Editing a nanobody against the Metamycoplasma Smr domain-containing protein

Target, the Smr domain-containing protein from Metamycoplasma: MKFNFFPMVLDLHGYDVNSATAAILNALYEFKQDEYNNYFDIIVGIGSGIIRQITEDLLDKEGYYWKNIGNNLAKIRVFKK

Starting nanobody, numbered sequentially along its chain: QLQLVESGGGLVQPGGSLRLSCEASGFFIRIYNVGWYRQAPGKQRELVAFITNLGSTDYADSVKGRFTISRDNAKNTVYLQMNSLRPEDTAIYYCAASKFTTSRSTAYWGKGTPVTVSS

All structures and changes in binding were predicted by computer, and none was measured in the lab.

1. The starting nanobody served as the first template, meaning the best design so far. The edit S98D placed a negative charge in CDR3, where serine had rested against target F6. This design was predicted to bind about as well as the template. The aspartate still met F6, while binder R104 lost its contact with target Y36. A carboxylate probably had little to offer a nonpolar ring, and the edit was not kept.

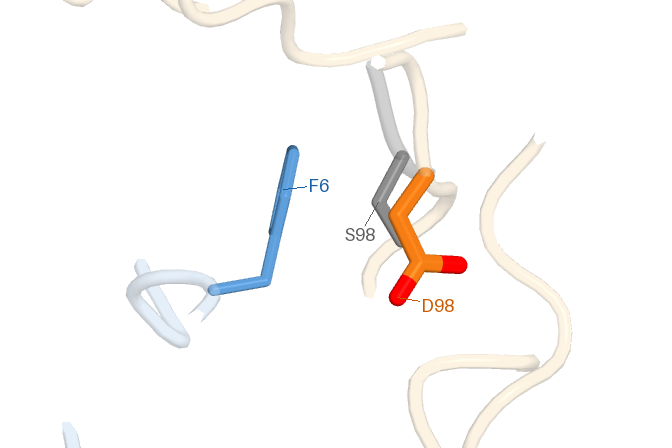
S98D beside target F6, with the old side chain in gray, the new one in orange and the target in blue. Dashes in these pictures mark polar contacts in a single prediction; the text follows the consensus of the predictions, so the two can differ.

2. In CDR2, N53H replaced an asparagine that only grazed target D11. Predicted binding was essentially unchanged. Histidine made similarly scant contact with D11, suggesting that the position was too peripheral for the swap to matter. The template kept N53.

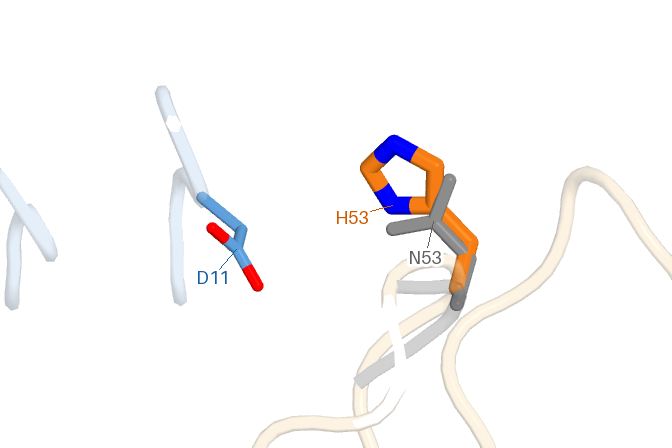
The N53H edit near target D11.

3. Binder F50, also in CDR2, lay against target F6, P7 and V9, and F50M exchanged its ring for a flexible chain. The design was predicted to bind worse and was set aside. It could not be placed on the target with confidence, so its contacts were unknown. Methionine is hydrophobic too, but it may have covered this patch less well than a flat, rigid ring.

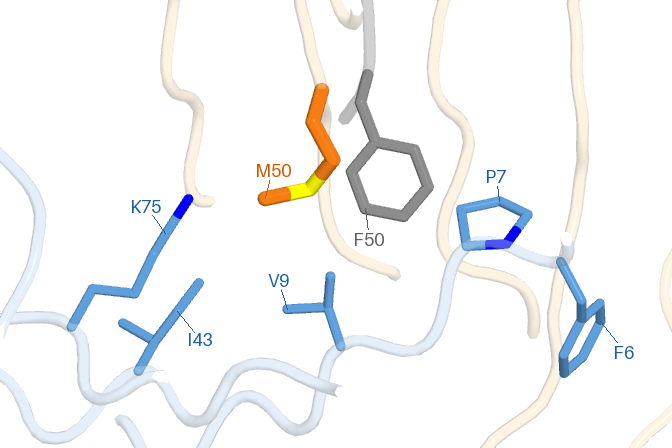
F50M with target F6, P7, V9, I43 and K75.

4. R104S removed a long, positively charged CDR3 side chain that had leaned on target Y36. The model predicted about the same binding as before. Serine only brushed target F3, F6 and Y36, so the arginine's packing apparently contributed little. With no clear gain, the template stayed as it was.

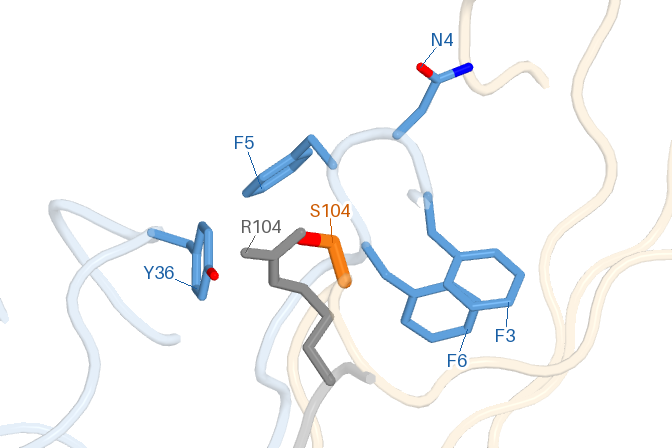
R104S near target F3, F6 and Y36, with the old binder laid onto the new pose.

5. The next design combined F50W, D58Y and F100N. In CDR2, F50 had covered target F6, P7 and V9, and D58 had formed a salt bridge with target K75. In CDR3, F100 had nestled among target M8, V9, L10, A27 and F40. The combination was predicted to bind worse, and none of it was retained. No reliable pose emerged. Crowding at position 50, loss of the charge pair, or a polar amide in a hydrophobic site could each have been responsible, but their effects could not be separated.

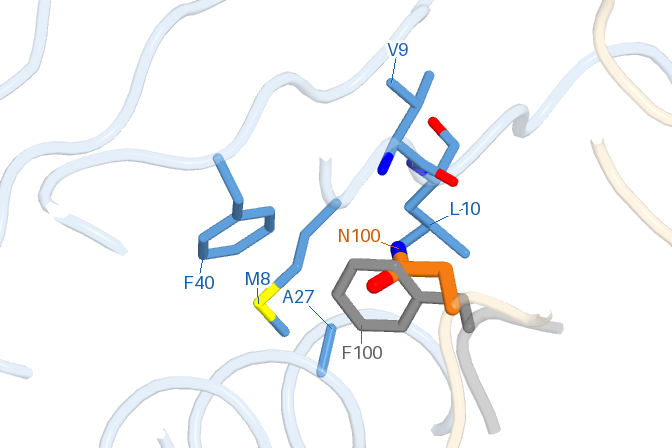
F100N among target M8, V9, L10, A27 and F40, with the variant laid onto the template's pose.

6. F50V put a small, branched side chain where the binder's ring had met target F6, P7 and V9. Weaker binding was predicted, and the template kept F50. The variant's position on the target was uncertain. Valine preserved the nonpolar character but was probably too short to span the same surface.

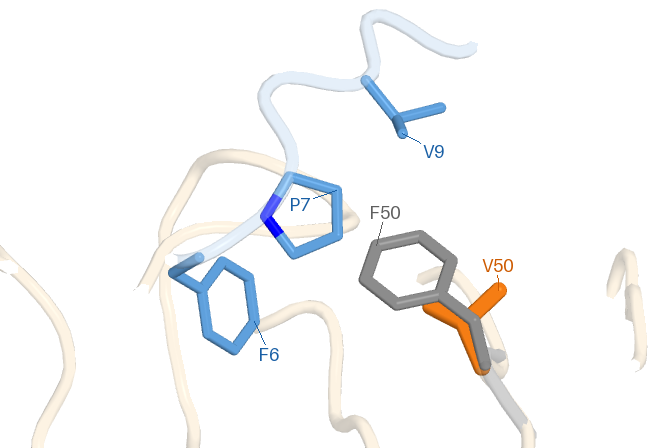
F50V overlaid on the template's pose, beside target F6, P7 and V9.

7. With F50T, the same binder position, facing target F6, P7 and V9, received a hydroxyl group. This design was also predicted to bind worse and was dropped. The model gave no dependable arrangement for the complex. Threonine is about the size of valine, so it plausibly shared that short reach while adding polarity that the patch had little use for.

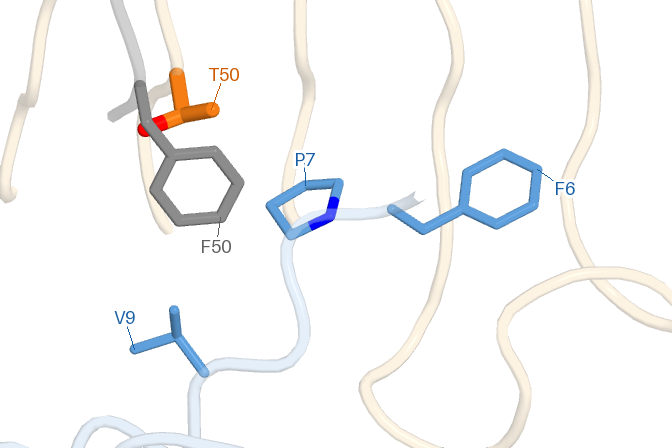
The F50T edit facing target F6, P7 and V9.

8. L54I changed the branching of a CDR2 leucine that sat against target D11 and H13. The prediction was for worse binding, so L54 remained. Without a trustworthy pose, contacts could not explain the result. One possibility is that branching next to the backbone disturbed the loop in which binder T52 and S56 hydrogen-bonded to target D11.

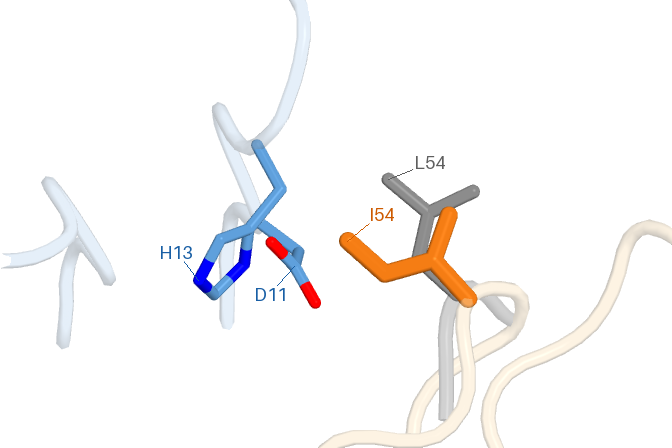
L54I overlaid on the template's pose, with target D11 and H13.

9. T101G removed the side chain of a CDR3 threonine that made only glancing contact with target N26 and E30. This design was predicted to bind better, and it became the template. Glycine merely skimmed E30, so no new contact accounted for the gain. Its greater backbone freedom may have helped the neighboring binder residue, F100, settle into its hydrophobic site.

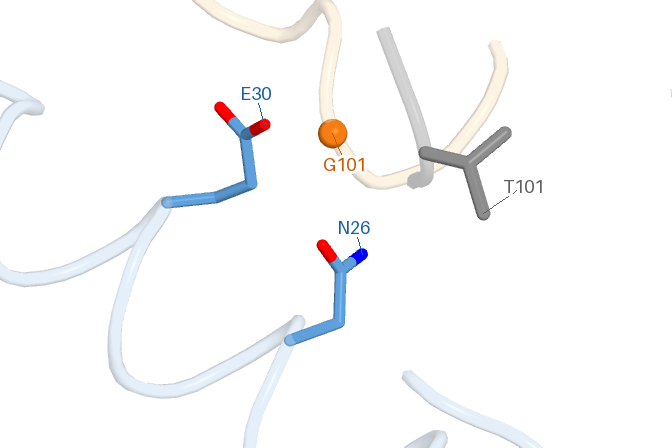
T101G near target N26 and E30.

10. In the new template, binder S56 in CDR2 hydrogen-bonded to target D11 and H13. S56F replaced its hydroxyl with an aromatic ring. The design was predicted to bind worse. Phenylalanine reached target I43 and K75 but gave up the serine's hydrogen bonds. With the rest of the loop unchanged, the new packing apparently did not repay that loss, and the template kept S56.

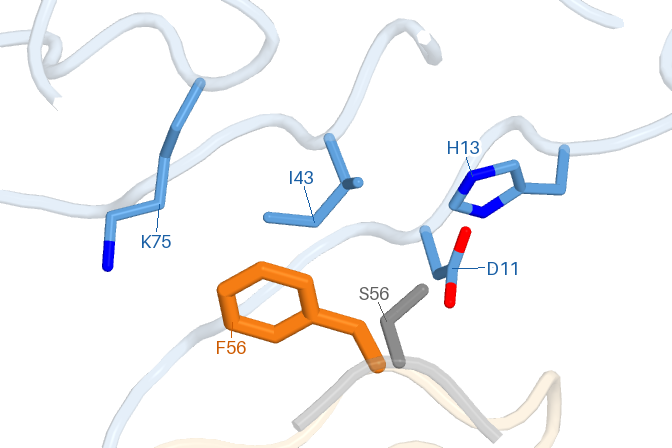
S56F with target D11, H13, I43 and K75.

11. S98W introduced a large indole ring at the CDR3 serine that touched target F6. Binding was predicted to improve, and W98 joined G101 in the template. The tryptophan lay against target F6 and P7 and hydrogen-bonded to the backbone of P7. The nanobody also shifted, bringing its L47, F50 and D58 onto target F3. In exchange, binder N33 and F50 left target F6, and N33 lost its hydrogen bond to the backbone of target V9. Unlike the aspartate tried here earlier, tryptophan offers a broad nonpolar face and a hydrogen bond donor, which probably suited this loop of the target.

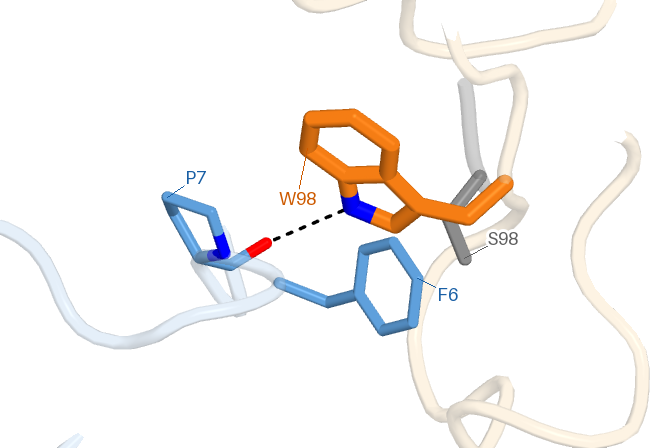
The S98W edit beside target F6 and P7.

12. Binder D58 now rested on target F3 as well as pairing with target K75. When D58W was applied, the design was predicted to bind far worse and was discarded. Tryptophan found no stable contact with the target. Binder L47 and F50 also lost target F3, and binder D61 lost a hydrogen bond to the backbone of target M1. The edit probably cost both the attraction to lysine and the fit of the target's N-terminal segment.

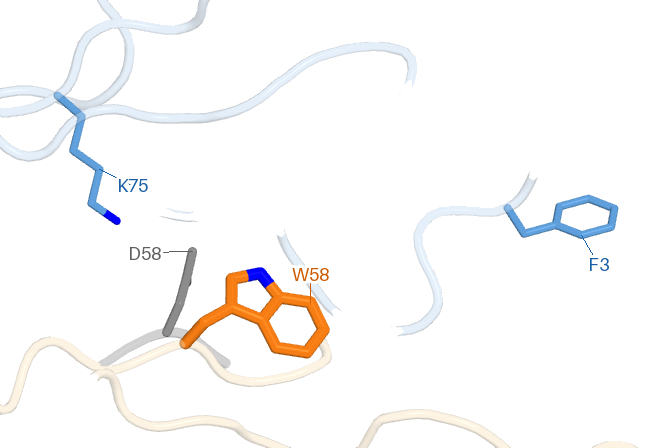
D58W with target F3 and K75.

13. L54T put a smaller, polar residue in place of the CDR2 leucine lying against target D11 and H13. Much weaker binding was predicted, leaving the template unchanged. Threonine still touched D11 and even hydrogen-bonded to it, but no longer packed against H13. Binder T52 also lost its packing against D11, and binder S56 its hydrogen bond to H13. Like isoleucine, threonine branches next to the backbone and may have distorted the loop, at a cost greater than the value of its new bond.

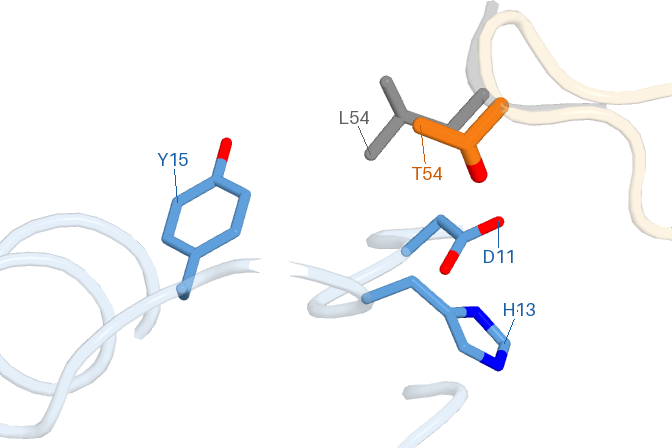
L54T near target D11, H13 and Y15.

14. F50I substituted an aliphatic side chain for the binder ring that, in this template, contacted target F3, P7 and V9. The design was predicted to bind far worse and was not kept. Isoleucine held on to F3 and P7 but lost V9, while binder A60 gained contact with F3. Together with the methionine, valine and threonine results, this suggested that the position depended on phenylalanine's reach and shape as well as its hydrophobicity.

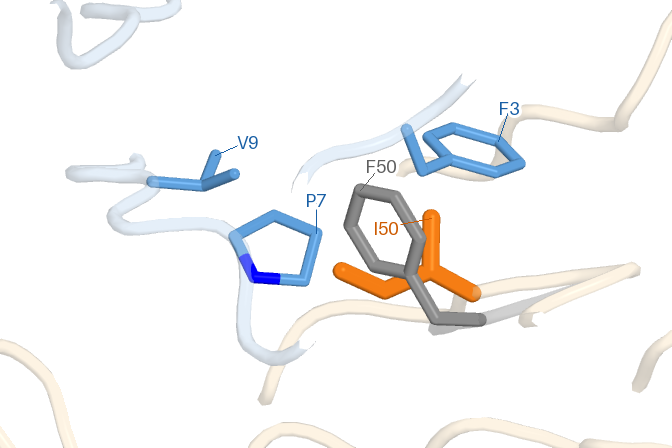
The F50I edit facing target F3, P7 and V9.

15. T52N placed an amide at the CDR2 threonine that both touched target D11 and hydrogen-bonded to it. Predicted binding fell sharply, and T52 stayed in the template. The modelled complex was too uncertain to show why. Asparagine can also donate hydrogen bonds, but it lacks threonine's methyl group and compact, branched shape, which may have mattered more here.

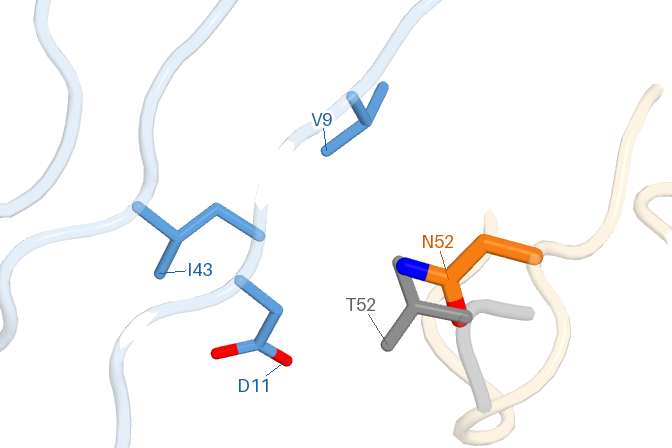
T52N with target V9, D11 and I43.

16. T52V, L54G and S56F were made together in CDR2. Binder T52 had packed against and hydrogen-bonded to target D11, L54 had lain against target D11 and H13, and S56 had hydrogen-bonded to both. This design was predicted to bind better and became the template. V52 packed against target V9, while G54 only grazed D11. F56 spread over target V9, D11, I43 and K75, and its backbone hydrogen-bonded to D11. Elsewhere, binder D61 lost its contacts with target M1. A largely polar contact region had thus become more hydrophobic. Because S56F alone had weakened predicted binding in an earlier template, its surroundings probably mattered: valine kept threonine's shape, and glycine may have let the loop accommodate the ring. W98 had also arrived in the meantime, and no single edit could be credited.

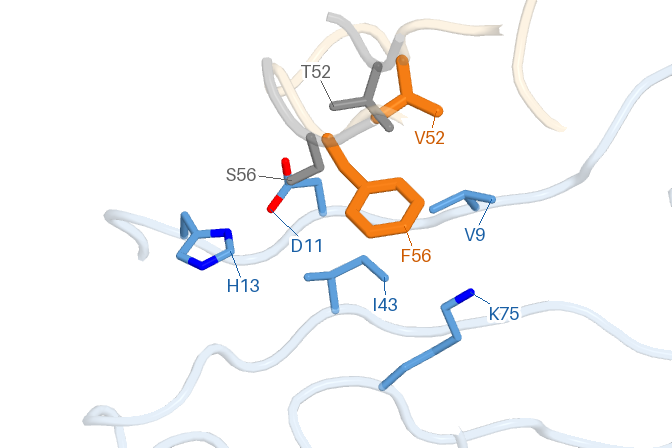
S56F and T52V with target V9, D11, H13, I43 and K75.

Design 16 was the best overall, carrying T52V, L54G, S56F, S98W and T101G. It was predicted to bind far better than the starting nanobody, and its interface was modelled with confidence.

Final sequence: QLQLVESGGGLVQPGGSLRLSCEASGFFIRIYNVGWYRQAPGKQRELVAFIVNGGFTDYADSVKGRFTISRDNAKNTVYLQMNSLRPEDTAIYYCAAWKFGTSRSTAYWGKGTPVTVSS

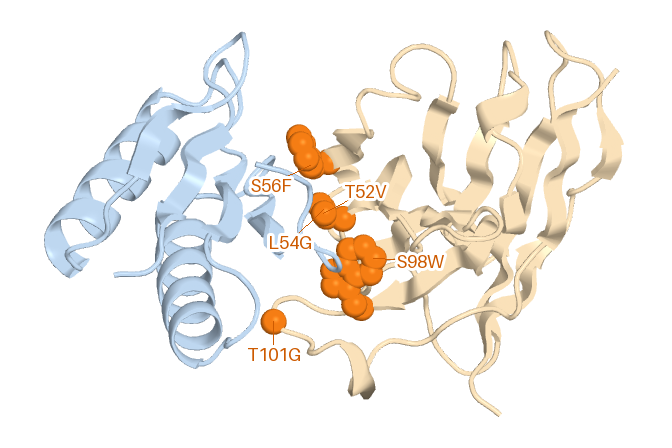
The whole final complex, with the target in pale blue, the binder in pale orange and the side chains that differ from the start as orange spheres.

Taken together, the predictions favored a binder that covered the target's hydrophobic N-terminal stretch with aromatic side chains. Binder position 50 did best with phenylalanine, spanning target F3, P7 and V9. Position 98 did best with tryptophan, which met target F6 and P7 and bonded to the backbone. Binder F100 occupied the site around target M8, L10, A27 and F40, although it was never edited alone, and glycine was preferred to threonine beside it at 101. The binder's unedited Y37, L47, A107 and W109 completed the cover of target F3, F5, F6 and P7.

In the rest of CDR2, the predictions favored aspartate at 58, opposite target K75, and the set of V52, G54 and F56, which brought compact and aromatic side chains against the surface around target V9 and I43. They disfavored smaller or nonaromatic residues at 50, tryptophan at 58, asparagine at 52, isoleucine or threonine at 54, and F56 introduced on its own. The edits tried at 53 and 104 made little difference to predicted binding.